# Exploring a minibinder's interface with a STAS/SEC14 domain protein

The target is a STAS/SEC14 domain-containing protein from Mycobacteriaceae.

Target sequence: MIEKLNDFADNIAAFRCHGRMTKTDYETVLMPDIEDKRKRHKKLRAYTEIAPDFSFGPDAIWAGMKFGLRHFFSWERGALVTDLAWMHHAAKFYGRLGFLIPGGFRAFPTAEANKARDWIGEPQG

Starting minibinder: SEEKRRRLTLDLIEALFVVFIDSLKKGLSPKEILRRVIDFLADYGKEHPEAAPVVKVFYNAFKPLEEEFKEDDEDGENLLYAVFFFLGLA

Here is the predicted structure of the unmutated complex.
């Protein structure tokens, strides 16, 4: 289940995720928001809060592959807010791909959500 | 050029997804899939010298996962799903 978050700058695609992520979540929530913002911004930032019960559905991975090939170079910074250890490892992986996300990709403990919100909003420079 | 680097990066990502999906269909464990991805990257760099700089970045990103996360359970599976899902968003 994916819910769009409001009260972020227009260049920030912001979501809260809990339970099993499905193809429907990807196609009806993630994809439309990102595609719409991409029309107005050359580069986007991502902010995602991930609940402890979150998991990927296999069908969501297939949908992500098709979408990503269109928008691969749209990202300049990403923040994950979660206590899931495997997500923190994934964030380290993505941070090592620095040429893809020049402003960085970071995971924050849930208790530090405000730090993540501040960081995702910082001017890139 | 930056355009050439972007195209080579997209080609590599597509190839990585093929490897990942094939590995899932074969029922490989997370640890087996990770090793297979790492080996694939080494071979890909040899077969595609023009992509070697991009391949090196991906190799250096994947290789540490072998030591950072050694679980062959649901957490290991979710790690790989997250890695490939984010590659699909990048």
């Amino acid at each position: 289940m994916i819910e769009k978050l409001n009260d972020f700058a227009d260049n920030i695609a912001a979501f809260r995720c809990h339970g099993r992520m499905t193809k429907t979540d990807y196609e009806t929530v993630l994809m439309p928001d990102i595609e719409d913002k991409r029309k107005r911004h050359k580069k986007l930032r991502a902010y995602t809060e991930i609940a402890p019960d979150f998991s990927f559905g296999p069908d969501a991975i297939w949908a992500g592959m098709k979408f990503g090939l269109r928008h691969f170079f749209s990202w300049e910074r990403g923040a994950l807010v979660t206590d899931l250890a495997w997500m923190h490892h994934a964030a380290k992986f993505y941070g090592r791909l620095g040429f893809l996300i020049p402003g960085g990709f970071r995971a924050f403990p849930t208790a530090e959500a405000n730090k993540a919100r501040d960081w995702i909003g910082e001017p890139q420079g | 050029s930056e355009e050439k680097r972007r195209r080579l990066t997209l080609d590599l990502i597509e190839a990585l997804f093929v490897v990942f999906i094939d590995s899932l269909k074969k029922g490989l464990s997370p640890k087996e899939i990770l090793r297979r991805v790492i080996d694939f990257l080494a071979d890909y760099g040899k077969e595609h010298p023009e992509a070697a700089p991009v391949v090196k970045v991906f190799y250096n990103a994947f290789k540490p996962l072998e030591e950072e996360f050694k679980e062959d359970d649901e957490d290991g599976e979710n790690l790989l799903y997250a890695v490939f899902f984010f590659l699909g968003l990048a």

All structures and outcomes here are computed predictions, untested by experiment.

## V83A+F86M

Does V83A+F86M gain or lose predicted affinity relative to the starting design, our first reference? Neither: it is about unchanged. In binder helix 4, Ala83 keeps target Phe93 but loses target Ala90. Binder Met86 retains target Tyr94 and Phe105, trades Leu80 and Met87 for Ala90, and drops a backbone hydrogen bond to Tyr94. A flexible hydrophobic chain seems able to replace the ring, but ties are not carried forward.

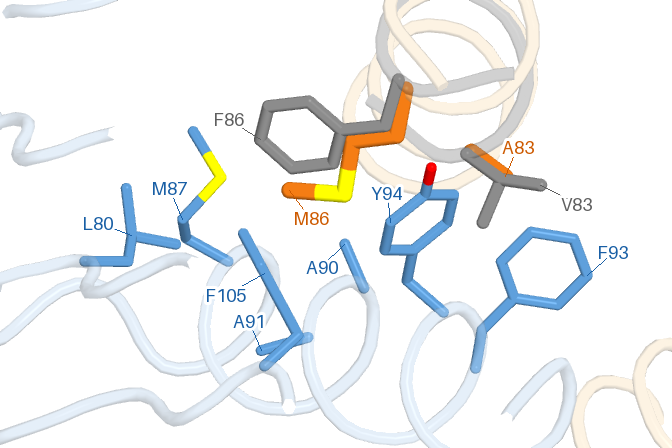
V83A+F86M near target Met87, Phe93, Tyr94 and Phe105, with old side chains gray, new ones orange and target residues blue. Throughout, dashed lines are the polar contacts of just the one model drawn; the text goes by what most predictions agree on, which may be fewer bonds.

## R6K+F58L+Y81P

Is R6K+F58L+Y81P predicted to bind better or worse than the reference? Worse. Binder Lys6 still meets target Phe73, but Leu58 only grazes target Leu97 and Leu100, where phenylalanine rested against Leu97 and Phe99. Binder Pro81 keeps target Ile61 and loses Phe56. Proline lacks a backbone amide hydrogen and may also disturb helix 4, though no substitution can be singled out.

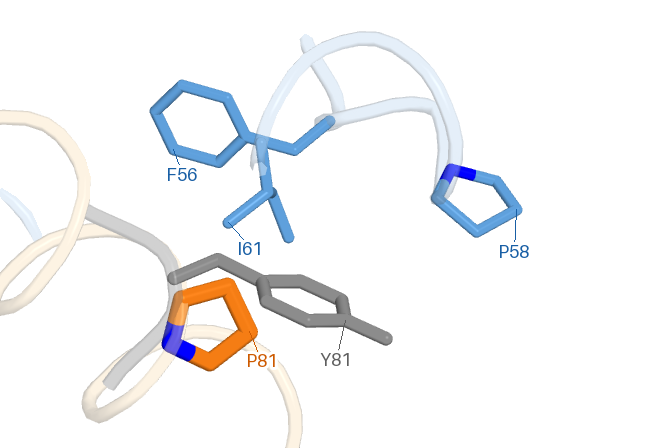
Y81P beside target Phe56, Pro58 and Ile61.

## E14D+L89F

Is the modelled effect of E14D+L89F on affinity enhancing, neutral or detrimental? Neutral. In binder helix 1, the shorter Asp14 nearly lets go of target Leu69. At the end of helix 4, Phe89 keeps leucine's contacts with target Tyr26, Phe67 and Trp75 and adds Leu30 and Ile34. The larger ring fits, but the pair brings no net benefit.

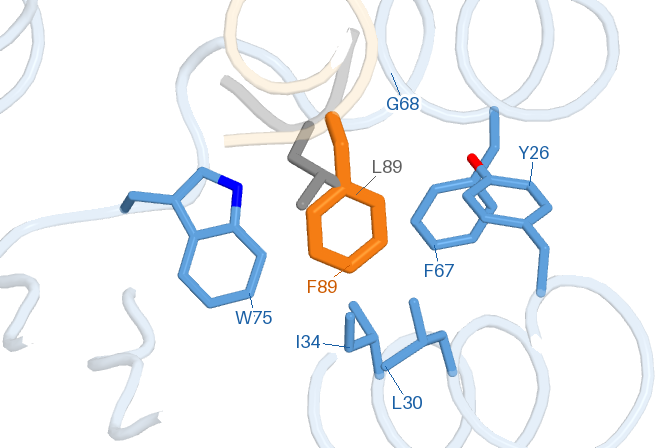
L89F among target Tyr26, Leu30, Ile34, Phe67 and Trp75.

## F17Y+V57Q+E68D

Does computed affinity rise or fall with F17Y+V57Q+E68D? It stays about level. Binder Tyr17 adds target Leu69 to its Met65 contact, and binder Gln57 meets target Phe99 as valine did. In helix 3, Asp68 gives up the salt bridge to target Arg96 but still hydrogen-bonds to His89, suggesting that this charge pair is dispensable.

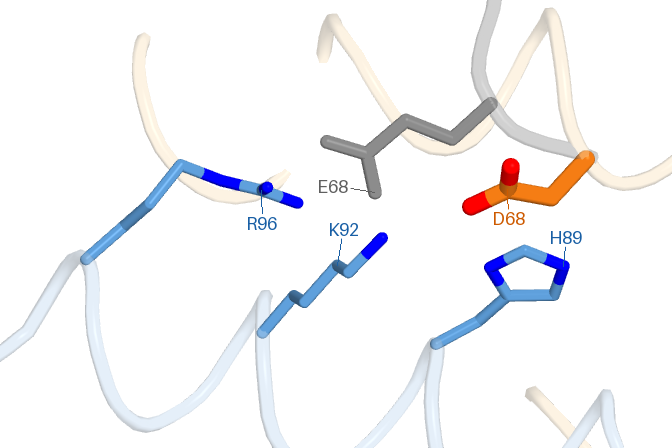
E68D with target His89, Lys92 and Arg96.

## F58E+A90W

Should we expect better or worse binding from F58E+A90W? Neither: the prediction is about equal. Binder Glu58 loses target Phe99 and scarcely reaches Leu97. The binder's terminal Trp90 keeps target Phe72 and Tyr94, adds Leu97 and Leu100, and moves its backbone hydrogen bond from Phe73 to Phe72. Hydrophobic contact gained at one position may offset the loss at the other.

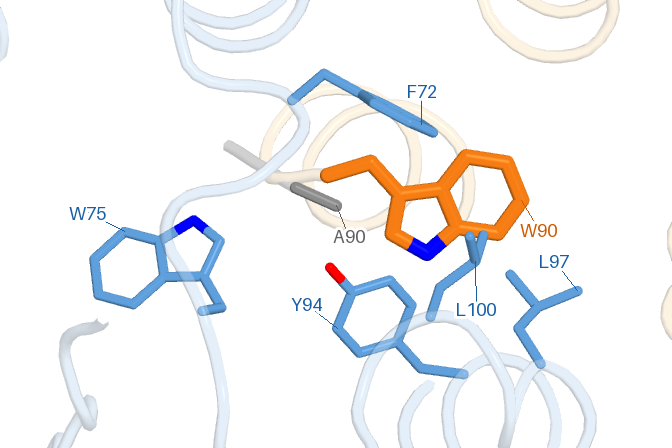
A90W near target Phe72, Tyr94, Leu97 and Leu100.

## F58D+E68T+F85I

Would you class F58D+E68T+F85I as enhancing, neutral or detrimental to predicted affinity? It is detrimental. Binder Phe85, in helix 4, spans target Met21, Tyr26, Leu30, Phe56 and Ile61; isoleucine keeps only Phe56 and Ile61, adding Gly64. Binder Asp58 largely leaves the target's Leu97 and Phe99 patch, and binder Thr68 loses the salt bridge to target Arg96. Poorer hydrophobic coverage is a plausible cause.

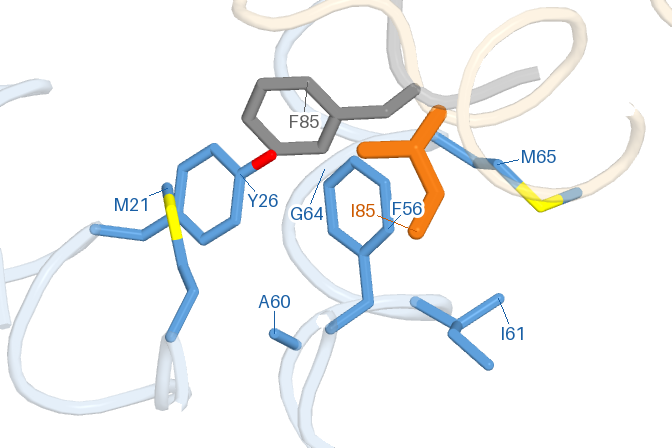
F85I among target Met21, Tyr26, Phe56, Ile61 and Gly64.

## F17L+L87I

Does F17L+L87I gain or lose modelled affinity? Neither. Binder Leu17 still covers target Met65, so a ring seems unnecessary there. Binder Ile87 stays against target Phe93, while its packing with Tyr94 gives way to a backbone hydrogen bond. Both substitutions preserve nonpolar character, which may explain the tolerance.

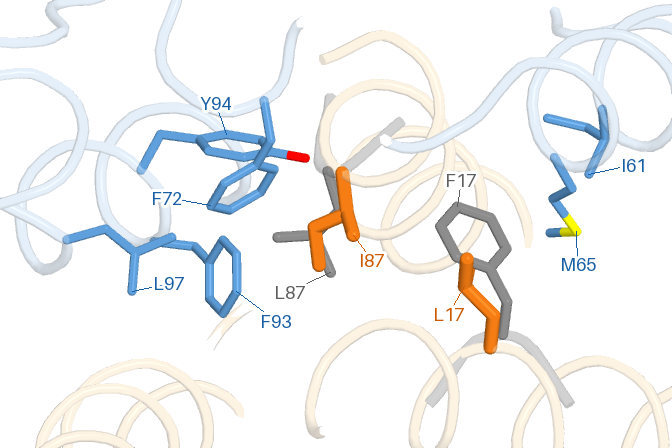
F17L+L87I beside target Met65, Phe93 and Tyr94.

## L41I+N78Q+L89N

Does L41I+N78Q+L89N leave predicted binding better or worse? Better, and this design becomes the reference. Binder Asn78 touched only target Trp86; the longer glutamine also reaches Ser55 and Phe56 and hydrogen-bonds to the Phe56 backbone. Binder Asn89 loses target Phe67 but gains a hydrogen bond to Tyr26 and keeps the backbone bond to Trp75. Position 41, in helix 2, has no steady target contact before or after. Well-placed amides may explain the improvement, although no substitution is isolated.

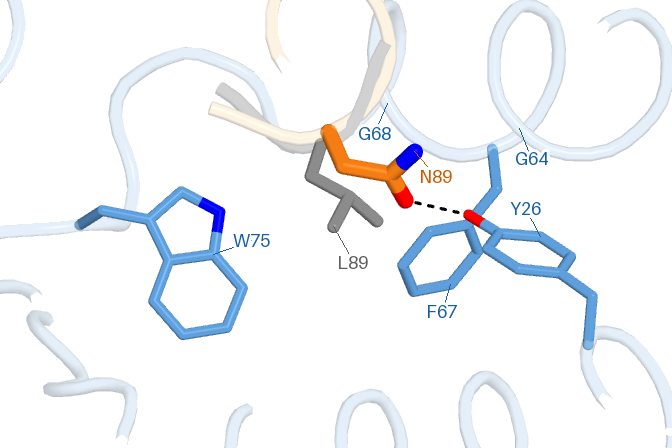
L89N with target Tyr26, Phe67 and Trp75.

## F17G+P64V

Is F17G+P64V expected to enhance affinity, harm it or be neutral? It is predicted to be neutral. Binder Gly17 has almost no contact left with target Met65, while binder Val64 lies against target Arg96 as proline did. Losing a whole ring without a net cost suggests that position 17 contributes little.

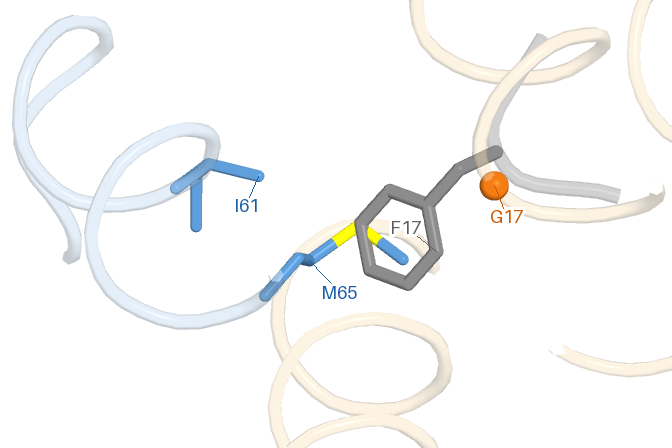
F17G beside target Ile61 and Met65.

## Q78F+A90W

Is predicted affinity gained or lost with Q78F+A90W? It is lost. Binder Phe78 keeps target Ser55 and Trp86 but loses Phe56, and its ring cannot supply glutamine's hydrogen bond. Binder Trp90 settles against target Trp75, Tyr94 and Phe105, where alanine made only glancing contacts. A90W appeared earlier in a neutral design, so suspicion falls on position 78, though the tryptophan sits differently here.

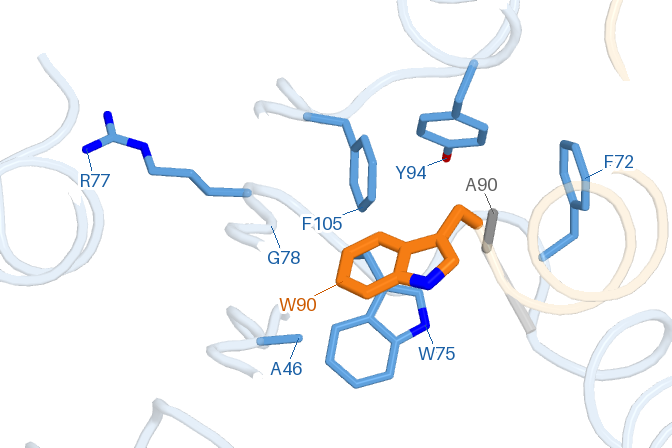
A90W near target Trp75, Tyr94 and Phe105.

## F17L+E68D

Does F17L+E68D bind better or worse than the reference in the prediction? About equally. Binder Leu17 preserves the contact with target Met65. Binder Asp68 loses the salt bridge to target Arg96 and forms a hydrogen bond to His89. Again the shorter acid seems an acceptable replacement.

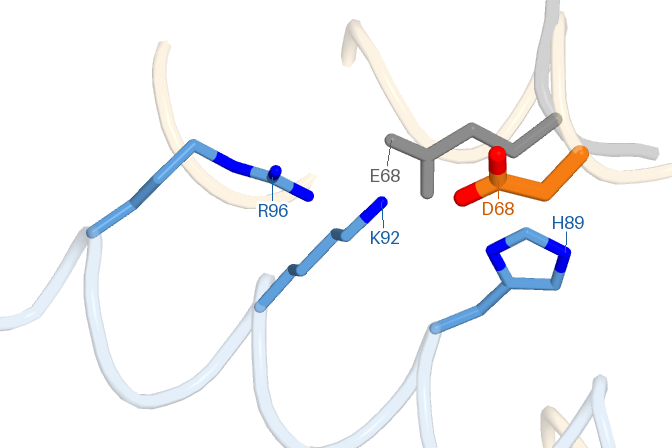
E68D near target His89, Lys92 and Arg96.

## L87F+N89Y

Is the computed effect of L87F+N89Y on affinity enhancing, neutral or detrimental? Neutral. Binder Phe87 extends from target Phe93 to Phe72, Tyr94 and Leu97. Binder Tyr89 reaches target Leu30, Met31 and Ile34, exchanging hydrogen bonds with Tyr26 and Trp75 for bonds to the Leu30 and Met31 backbone. The contacts do not explain why this broader footprint brings no gain.

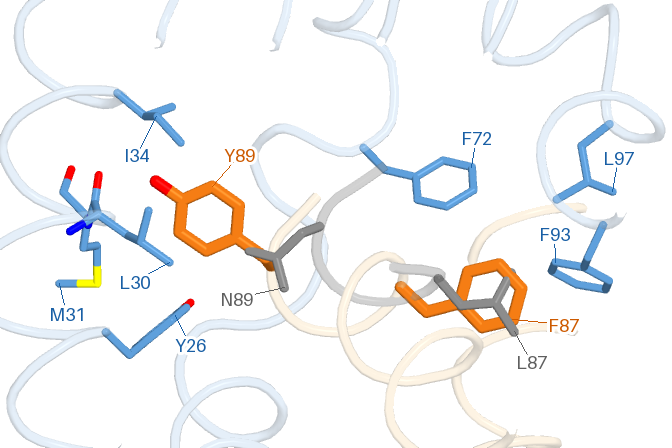
L87F+N89Y among target Tyr26, Leu30, Met31, Phe72 and Phe93.

## A82F+F86I+G88Y

Does A82F+F86I+G88Y raise or lower modelled affinity? It lowers it. Binder Phe82 spreads beyond target Phe56 and Trp86 to Leu80, Met87, Ala90 and Phe105, while binder Ile86 loses target Leu80 and Met87, keeping only Tyr94. Binder Tyr88 touches target Gly68 and Leu69 but lacks glycine's backbone hydrogen bonds to them. The redistributed bulk may prevent helix 4 from seating closely.

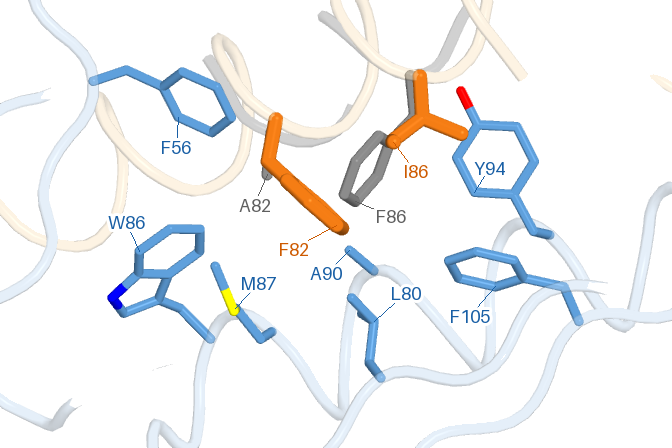
A82F+F86I with target Phe56, Leu80, Trp86, Met87 and Tyr94.

## F20Y+L79Y+F85L

Is binding expected to be better or worse with F20Y+L79Y+F85L? Worse. Binder position 20 moves from brushing target Ile61 to resting on Met65, and binder Tyr79 keeps leucine's target partners Trp86, His89 and Ala90. Binder Leu85 loses target Met21, Tyr26 and Ile61, touching only Phe56 and Gly64. An underfilled pocket at position 85 is again a likely contributor.

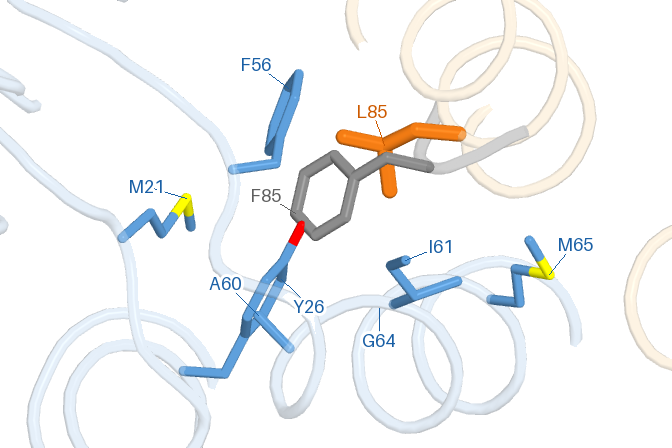
F85L among target Met21, Tyr26, Phe56, Ile61 and Gly64.

## P64G+F85I

Is P64G+F85I enhancing, neutral or detrimental for predicted affinity? Detrimental. Binder Gly64 hardly reaches target Arg96 and may loosen helix 3. Binder Ile85 holds target Phe56 and Ile61 but loses Met21 and Tyr26. Each design replacing binder Phe85 has lost those contacts and fared worse, which implicates the ring, although other substitutions always accompany its removal.

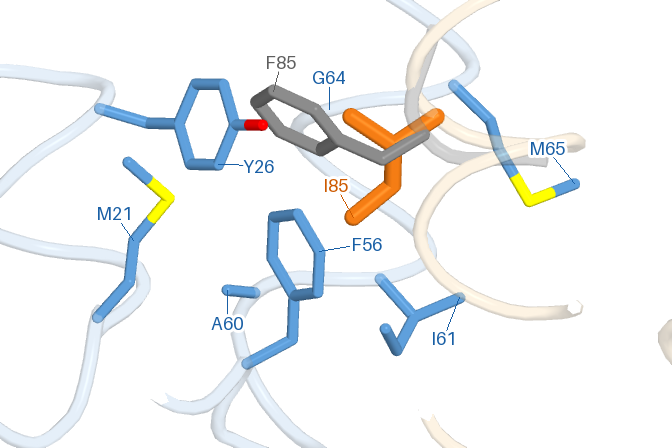
F85I beside target Met21, Tyr26, Phe56 and Ile61.

## E68D+G88A

Does E68D+G88A gain or lose computed affinity? It gains, and becomes the reference. Binder Asp68 stays against target His89 without the Arg96 salt bridge. Binder Ala88 newly touches target Met65, keeping the backbone hydrogen bond to Leu69 but losing that to Gly68. E68D appeared in neutral designs, so G88A is the likelier contributor, though it is not tested alone. A methyl group may fill a small gap and steady the helix where tyrosine is too bulky.

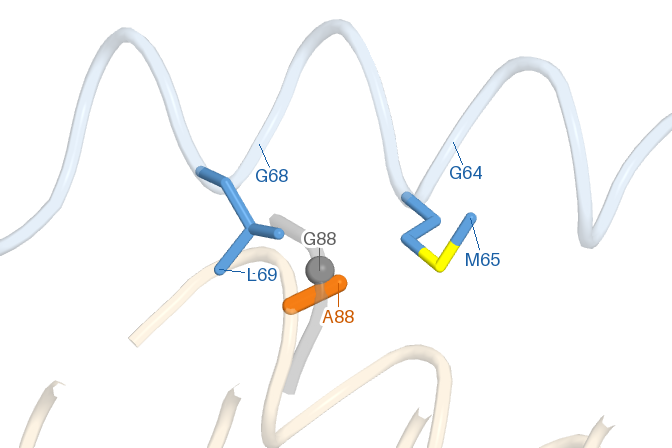
G88A with target Gly64, Met65, Gly68 and Leu69.

## F84M+F86M

Does F84M+F86M make predicted binding better or worse? Neither: it looks about equal, so the reference stands. Binder position 84 makes no lasting target contact with either side chain. Binder Met86 keeps target Ala90, Tyr94 and Phe105 and adds Ala91, again suggesting that methionine can fill this hydrophobic site.

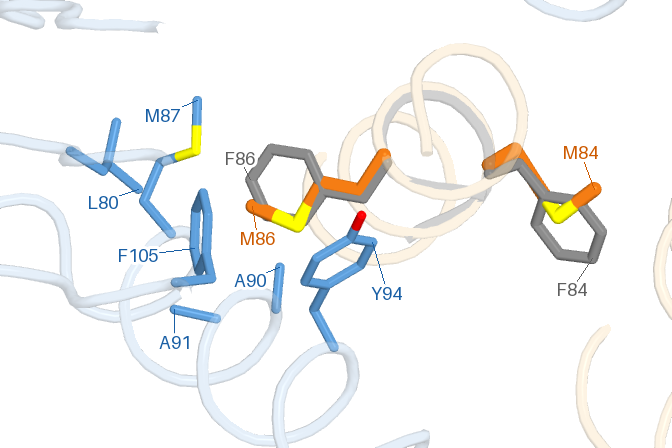
F84M+F86M with target Ala90, Ala91, Tyr94 and Phe105.

## What the target wants from a binder

The best design carries L41I+E68D+N78Q+G88A+L89N. It is predicted to bind better than the start, and its interface is modelled with confidence.

Final sequence: SEEKRRRLTLDLIEALFVVFIDSLKKGLSPKEILRRVIDFIADYGKEHPEAAPVVKVFYNAFKPLEEDFKEDDEDGEQLLYAVFFFLANA

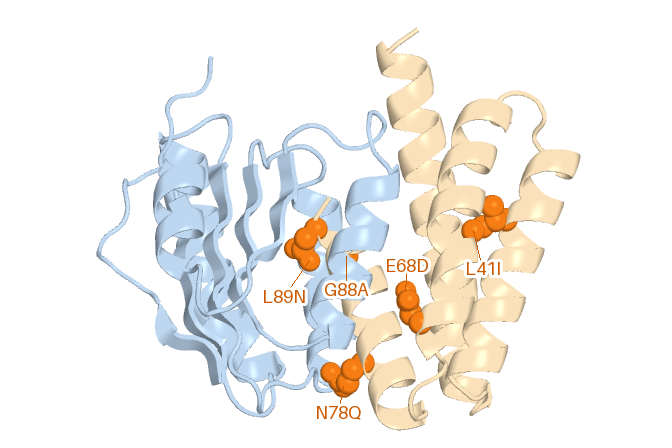
The final complex, with the target pale blue, the binder pale orange and side chains that differ from the start as orange spheres.

The predictions favor a largely hydrophobic interface centred on binder helix 4. The most consistent preference is for phenylalanine at 85, against target Met21, Tyr26, Phe56 and Ile61. Position 86 accepts phenylalanine or methionine near target Tyr94 and Phe105, and position 87 accepts several hydrophobic shapes on target Phe93. Helices 1 and 3 extend the interface over target Phe72, Leu97 and Phe99.

Around this core, the favored combination has glutamine at 78 bonding to the target's Phe56 backbone, alanine at 88 beside target Met65, and asparagine at 89, where aromatic residues also appear tolerated. Binder position 17 is permissive, and either acid serves at 68.

The predictions argue against smaller aliphatic residues at 85 and, less firmly, against proline at 81, phenylalanine at 78, and large rings at 82 and 88 combined with isoleucine at 86. These preferences are inferred from grouped substitutions, and a broader footprint alone does not ensure better predicted binding.